Researcher: The target is a helix-turn-helix transcriptional regulator from Oligoflexus, possibly one domain of it.

Target sequence: MKPDVKVPIAAFSKKYNLSPREQDVLRLMIDRVVNAEDISQKLGISQNTVRIHVKNINNKVGARSKTEILSAFIDFLESYYERILSGGAQEPHQVPT

Starting minibinder: DEDEEEEEEEEEEIIEELRRLKRRLIRKIDELIERIEERRRRREEDEEDEEDDDDIKELIDFLRKLIELKIIEIAMKARP

Backbone model:
């Protein structure tokens, strides 16, 4: 079963203040659509506009390459899922003895 | 009469195995990133850096496996 990455991508985008278009580019990369030509066809925009979106993601994340963007996303996922694992038990049930 | 204690122990063992798999996967991710970065260092010449699509896709495949393991762990821990 393929994992649903929609929620962690949205959370990552909020952390780094990515625009909706930049979020769409990141989502396509995680779906293995990684070069400007393929991304541009999926989004219906020019390849140059895709390159600008990737550059803006790099600047916002503090990355210099797609590899570093993905590395930052991996680091984010570790923290993201650790919060879910800890927070998922916040409401204790009353259990009769 | 069968096996509540055994089932709980099996679940704990499964969770520990998932964590071991996650650590191994993280190690493989780090090794891949290091190899990609070493390739970039070897290309310090004035050649324009376009990242190899295959390298990026391989990294994404490991990333997706990592997400899958985390979702399984969450699902197992959410069970009463």
């Amino acid at each position: 079963m393929k994992p649903d990455v929609k929620v962690p991508i949205a959370a990552f985008s909020k952390k780094y203040n990515l625009s909706p278009r930049e979020q769409d580019v990141l989502r396509l990369m995680i779906d293995r659509v990684v070069n400007a030509e393929d991304i541009s066809q999926k989004l219906g925009i020019s390849q140059n506009t895709v390159r600008i979106h990737v550059k803006n993601i790099n600047n916002k994340v503090g990355a210099r390459s797609k590899t570093e963007i993905l590395s930052a996303f991996i680091d984010f996922l570790e923290s993201y899922y650790e919060r879910i694992l800890s927070g998922g038990a916040q409401e204790p049930h009353q259990v009769p003895t | 009469d069968e096996d509540e204690e055994e089932e709980e122990e099996e679940e704990e063992e499964i969770i520990e195995e998932l964590r071991r798999l996650k650590r191994r996967l993280i190690r493989k991710i780090d090794e891949l990133i290091e190899r990609i970065e070493e390739r970039r260092r070897r290309r310090e010449e004035d050649e324009e850096d376009e990242e190899d699509d295959d390298d990026i896709k391989e990294l994404i495949d490991f990333l997706r496996k990592l997400i899958e393991l985390k979702i399984i762990e969450i699902a197992m821990k959410a069970r009463p």

Modeller: All structures and binding outcomes here are computed predictions, not measurements.

Researcher: The first step is K70Y. The binder's Lys70 forms a salt bridge with target Glu78 and rests against Tyr81. What happens?

Modeller: The modelled interface improves, and this design becomes the template for further edits. Tyr70 lies against target Glu78, Tyr81, Glu82 and Leu85 and hydrogen-bonds to Glu82. The ring's broader coverage probably outweighs the lost salt bridge.

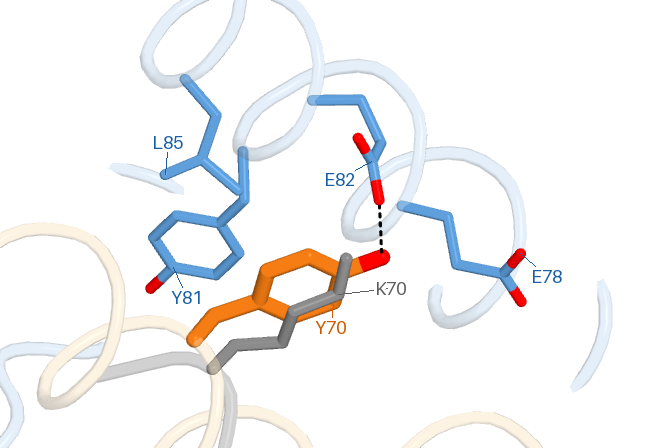
K70Y, with the old side chain gray, the new one orange, and target Glu78, Tyr81, Glu82 and Leu85 blue. The close-ups each come from a single predicted structure, whose polar contacts are dashed; the text follows the consensus of the predictions, so the two can differ.

Researcher: Next come E37L, E48D and I60V. Binder Glu37 sits near target Glu68, Glu48 touches target Lys66, and Ile60 meets target Ile30, Arg32 and Leu70.

Modeller: Together they improve the modelled interface, so all three join the template. Leu37 contacts target Thr67 and Glu68, Asp48 has no lasting contact, and Val60 keeps only target Ile30. Replacing charge repulsion with packing may help, though no edit is isolated.

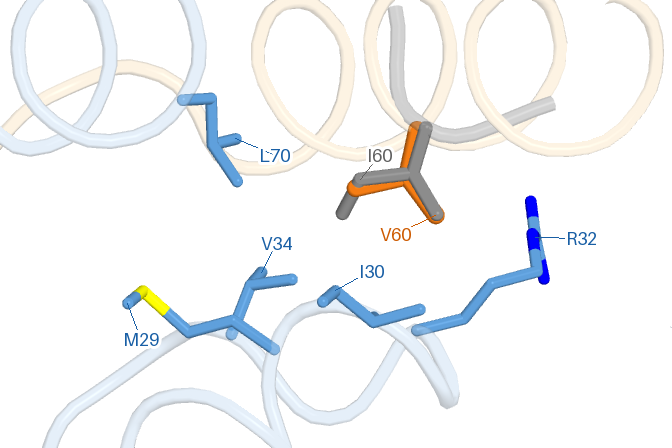
I60V beside target Ile30, Arg32 and Leu70.

Researcher: What about I33V, E50D and K57R? Binder Ile33 touches target Ser71, Glu50 grazes target Asn35, Ala36 and Arg51, and Lys57 meets target Arg32 and Val34.

Modeller: The modelled interface holds level, and the template stays. Val33 adds target Thr67, while Asp50 remains peripheral. Arg57 pairs with target Asp38 and bonds to Arg32's backbone, but nearness to Arg32's positive charge may offset that.

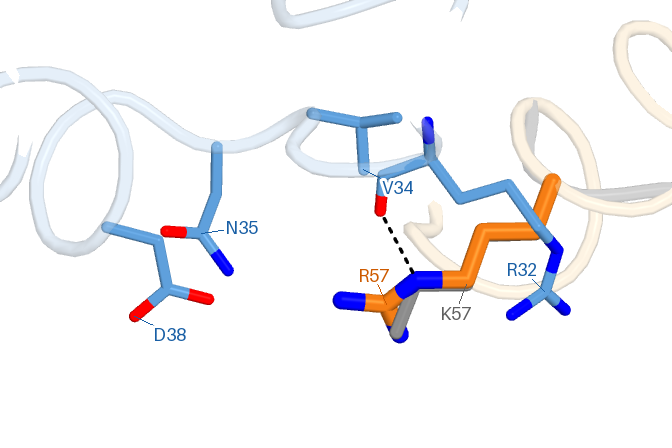
K57R with target Arg32, Val34 and Asp38.

Researcher: Now I36H, E51I and I56N. Binder Ile36 touches target Thr67, and Ile56 meets target Val34, Lys66 and Thr67. The binder's loop residue Glu51 lies against target Ser65 and Lys66, hydrogen-bonding to the Lys66 and Thr67 backbone and Thr67's side chain.

Modeller: The modelled interface deteriorates. His36 and Asn56 gain hydrogen bonds to target Ser65 and Thr67 respectively, but Ile51 loses hold. Removing the glutamate's bonds or making hydrophobic positions polar could be responsible.

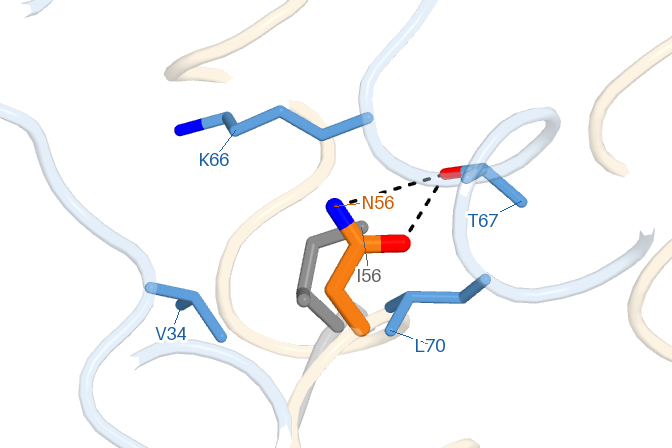
I56N among target Val34, Lys66, Thr67 and Leu70.

Researcher: And I33V, D53E and I56L? Binder Asp53 touches target Val34 and bonds to Asn35, close to Asp38. The isoleucines have their earlier contacts.

Modeller: Little changes in the modelled interface, so these are not kept. Val33 and Leu56 retain their partners, and Glu53 still bonds to target Asn35. Each edit apparently preserves the chemistry needed.

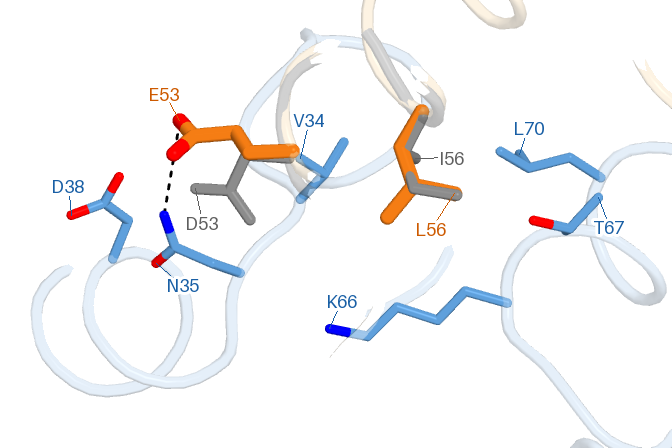
I56L and D53E near target Val34, Asn35, Asp38 and Thr67.

Researcher: Take R64Q. The binder's Arg64 touches target Pro3, bonds to Ile30's backbone and forms a salt bridge with Asp31.

Modeller: The modelled interface fares about the same, and the template keeps arginine. Gln64 preserves just the backbone bond, suggesting that the salt bridge is dispensable.

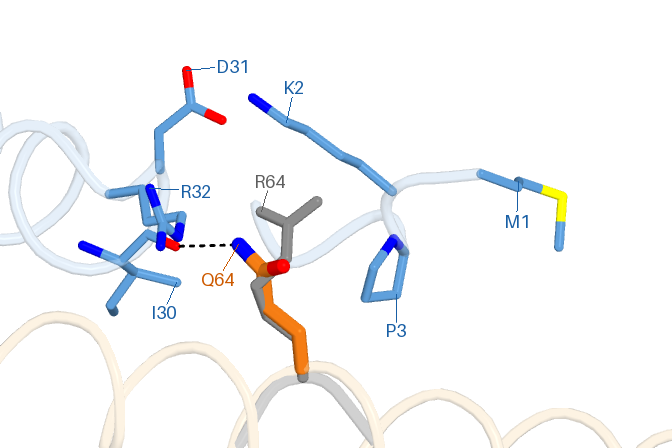
R64Q facing target Pro3, Ile30 and Asp31.

Researcher: What does I56S do, where isoleucine on the binder's second helix meets target Val34, Lys66 and Thr67?

Modeller: It makes the modelled interface deteriorate. Of those partners, Ser56 reaches only Val34. Serine is probably too small and polar to fill the space.

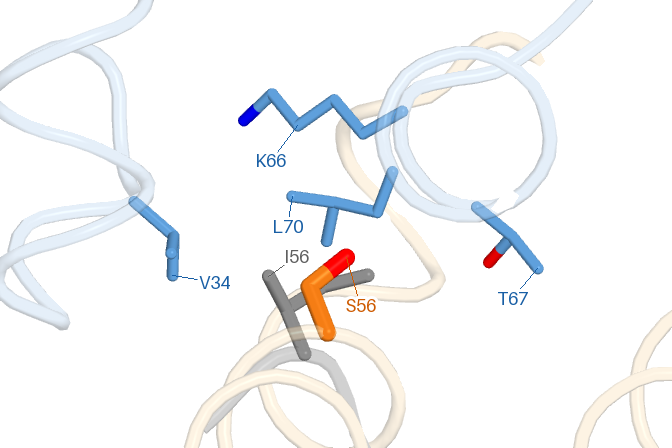
I56S beside target Val34, Lys66 and Thr67.

Researcher: And I56L alone, against those same three target residues?

Modeller: This leaves the modelled interface essentially unchanged, and the template stands. Leu56 reaches all three, so hydrophobic bulk seems to matter more than where the side chain branches.

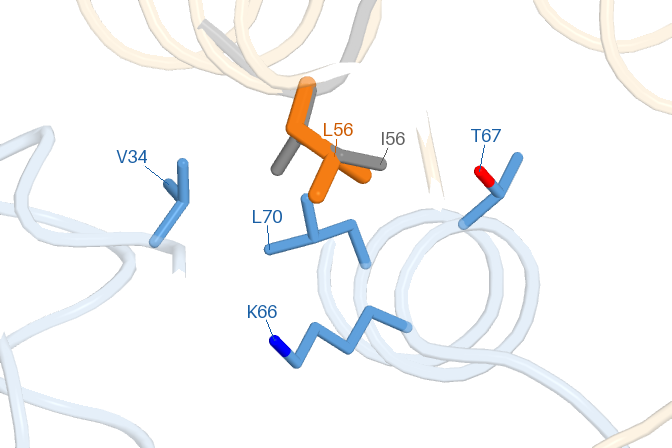
I56L beside target Val34, Lys66 and Thr67.

Researcher: Consider I29W, R40S and E47H. Binder Ile29 rests on target Ile74, Arg40 brushes target Ser65, and loop residue Glu47 touches target Lys55 and hydrogen-bonds to Asn58.

Modeller: The modelled interface deteriorates sharply. Trp29 spreads over target Leu70, Ser71 and Ile74, while Ser40 and His47 find no stable partner. Binder Ile33 and Leu37 lose contacts, so the large ring may displace the first helix, although the other edits could contribute.

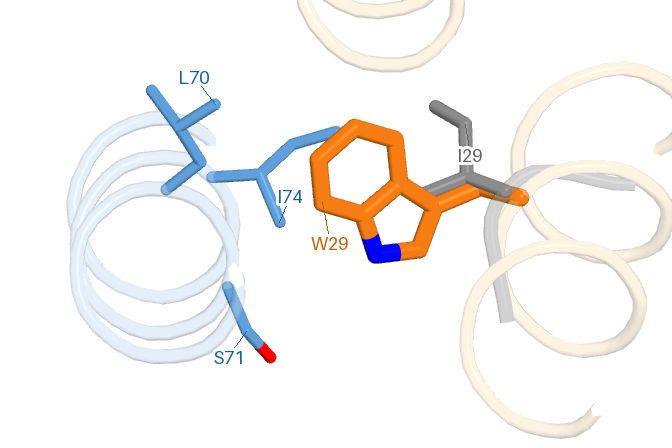
I29W against target Leu70, Ser71 and Ile74.

Researcher: How about E47M, replacing that glutamate beside target Lys55 and Asn58?

Modeller: There is no real gain or loss for the modelled interface, and the template remains. Met47 touches both and adds target Arg64. The hydrogen bond appears unnecessary, at least when packing persists.

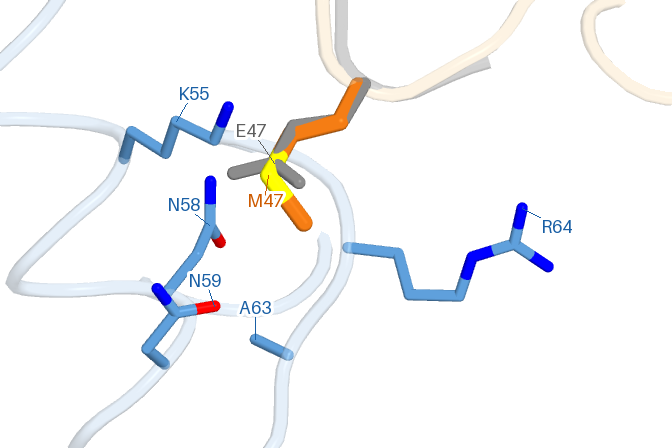
E47M with target Lys55, Asn58 and Arg64.

Researcher: Next is L59F. Leu59, on the binder's second helix, contacts target Thr67, Leu70 and Ile74.

Modeller: Here the modelled interface deteriorates. Phe59 adds target Ser71, but binder Ile56 loses target Lys66 and binder Leu63 loses target Leu77. The ring may be too bulky to let its neighbours settle.

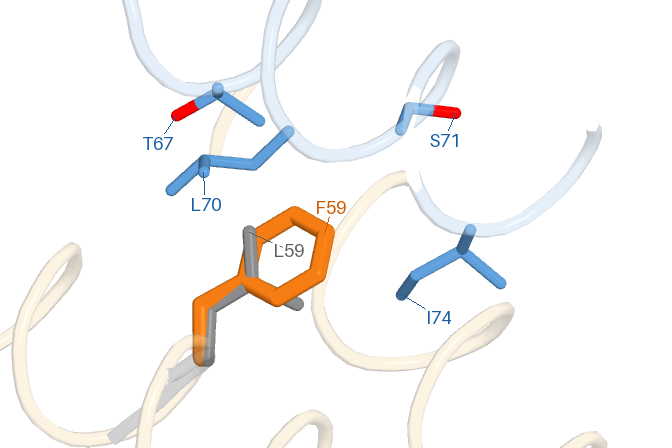
L59F among target Thr67, Leu70, Ser71 and Ile74.

Researcher: What of L37N, E51R and E73Q? Binder Leu37 covers target Thr67 and Glu68, Glu51 bonds to target Lys66 and Thr67, and Glu73 touches target Leu85.

Modeller: With these, the modelled interface deteriorates. Gln73 keeps its partner, but Asn37 and Arg51 disengage. Arginine's side chain cannot accept hydrogen bonds as glutamate's does, a plausible cause alongside the lost leucine packing.

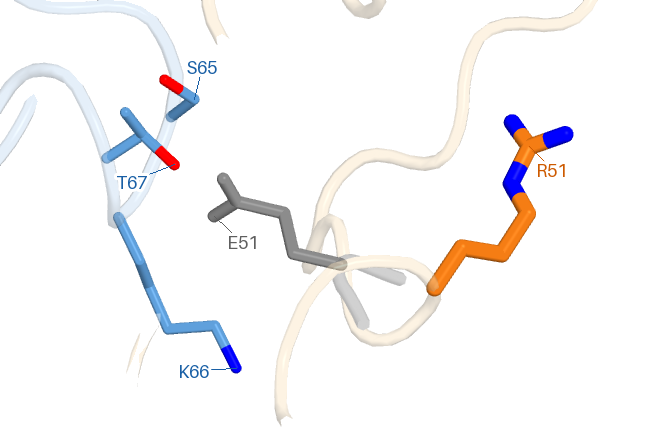
E51R near target Ser65, Lys66 and Thr67.

Researcher: Then I26F, I36V and E73K, where the old binder residues touch target Glu78, Thr67 and Leu85 respectively?

Modeller: The result is a deterioration of the modelled interface. Phe26 adds target Ile74, Val36 switches to target Ser65, and Lys73 stays on target Leu85. Binder Ile33 and Leu37 lose contacts, suggesting a shifted first helix, but no single edit can be blamed.

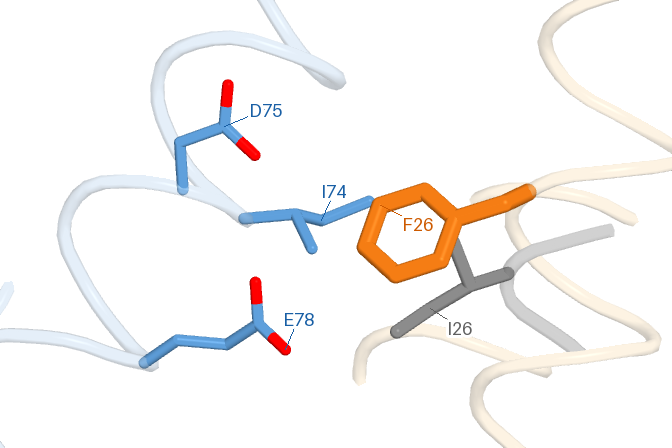
I26F near target Ile74, Asp75 and Glu78, with the old binder laid onto the new pose.

Researcher: What follows from I29R, replacing the isoleucine that rests on target Ile74?

Modeller: A large deterioration of the modelled interface. Arg29 still touches that residue, hydrogen-bonds to target Ser71 and forms a salt bridge with Asp75, yet binder Leu37 loses its packing. As tryptophan hinted, this position probably needs a compact hydrophobic side chain.

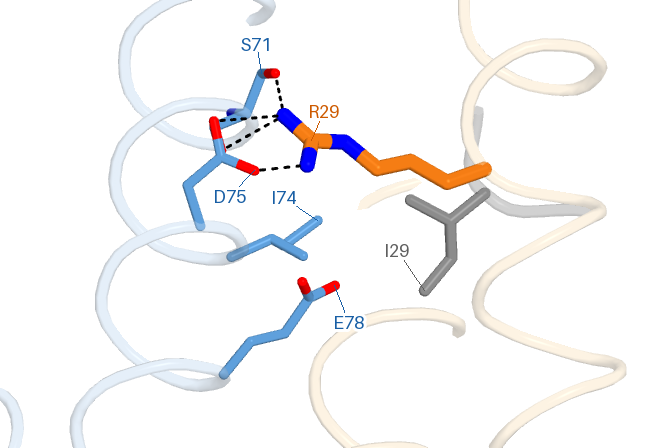
I29R with target Ser71, Ile74 and Asp75.

Researcher: And I33V by itself, where the binder's isoleucine touches target Ser71?

Modeller: The modelled interface is comparable, so the template keeps isoleucine. Val33 contacts target Thr67 and Ser71, and the missing carbon seems to matter little.

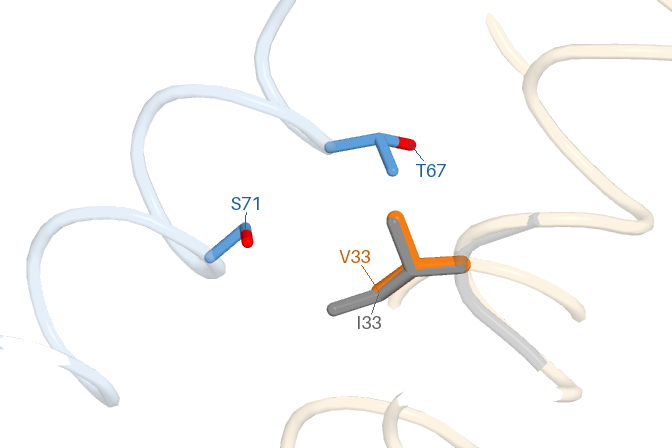
I33V beside target Thr67 and Ser71.

Researcher: Now L37R, E51R and D53E. Binder Leu37 meets target Thr67 and Glu68, Glu51 holds target Ser65 through Thr67, and Asp53 meets target Val34 and Asn35.

Modeller: In this step the modelled interface deteriorates. Arg37 only skims target Glu68, Arg51 has no persistent contact, and Glu53 keeps both partners. Since D53E is tolerated in another combination, the arginines are the likelier cause.

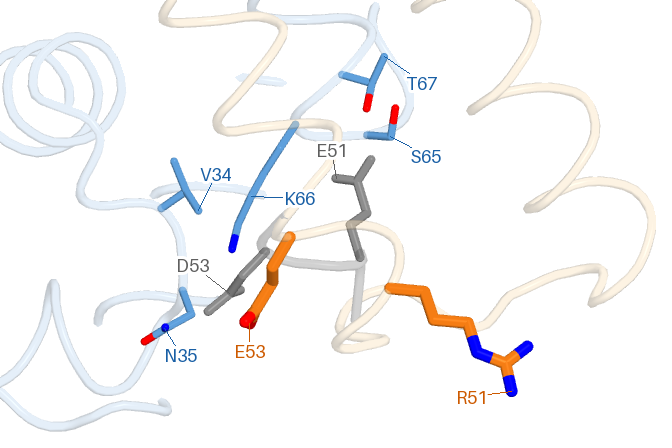
D53E and E51R with target Val34, Asn35, Lys66 and Thr67.

Researcher: What about I26Y, V60N and Y70M? Binder Ile26 touches target Glu78, Val60 touches target Ile30, and Tyr70 spans target Glu78, Tyr81, Glu82 and Leu85.

Modeller: The modelled interface deteriorates greatly. Tyr26 keeps its partner and Asn60 adds a bond to target Met29's backbone, but Met70 retains only target Tyr81. Losing the ring at 70 probably hurts, as may polarity at 60, though the effects are not separated.

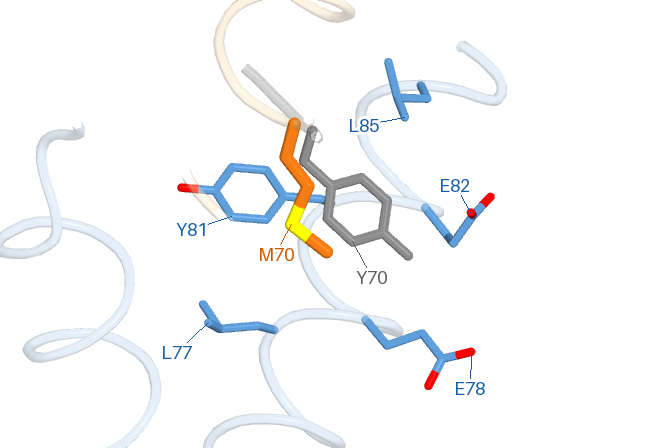
Y70M facing target Glu78, Tyr81, Glu82 and Leu85.

Researcher: Which design is best overall?

Modeller: The template carrying K70Y, E37L, E48D and I60V. Its modelled interface is confidently predicted and improves greatly on the start.

Final sequence: DEDEEEEEEEEEEIIEELRRLKRRLIRKIDELIERILERRRRREEDEDDEEDDDDIKELVDFLRKLIELYIIEIAMKARP

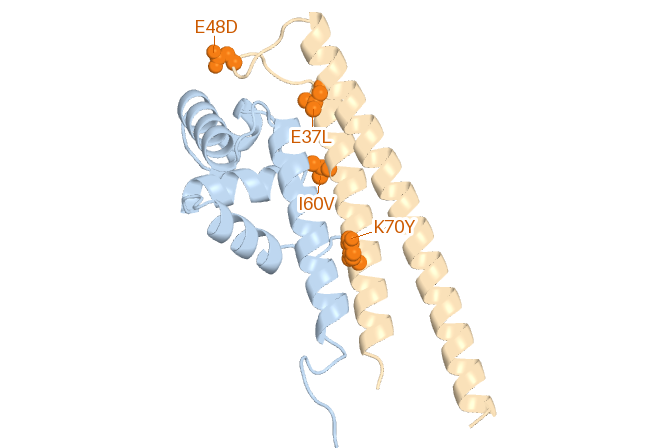
The final complex, with the target pale blue, the binder pale orange and side chains differing from the start as orange spheres.

Researcher: So what does this target want from a binder?

Modeller: The predictions favor aliphatic side chains along the binder's second helix, at 56, 59, 60, 63 and 67, covering a target surface that includes Ile30, Val34, Leu70, Ile74 and Leu77. Position 56 takes isoleucine or leucine, and 59 prefers leucine to phenylalanine, while the case for 63 and 67 rests on contacts alone. Tyrosine at 70, beside target Tyr81 and Glu82, is the one gain traced to a single edit.

On the first helix they favor a compact hydrophobic residue at 29. Combined edits also point to leucine at 37 and to glutamate at loop position 51, bonded to the target's backbone. They disfavor serine at 56 and arginine at 29, and suggest avoiding extra bulk or new salt bridges that cost neighbouring residues their packing.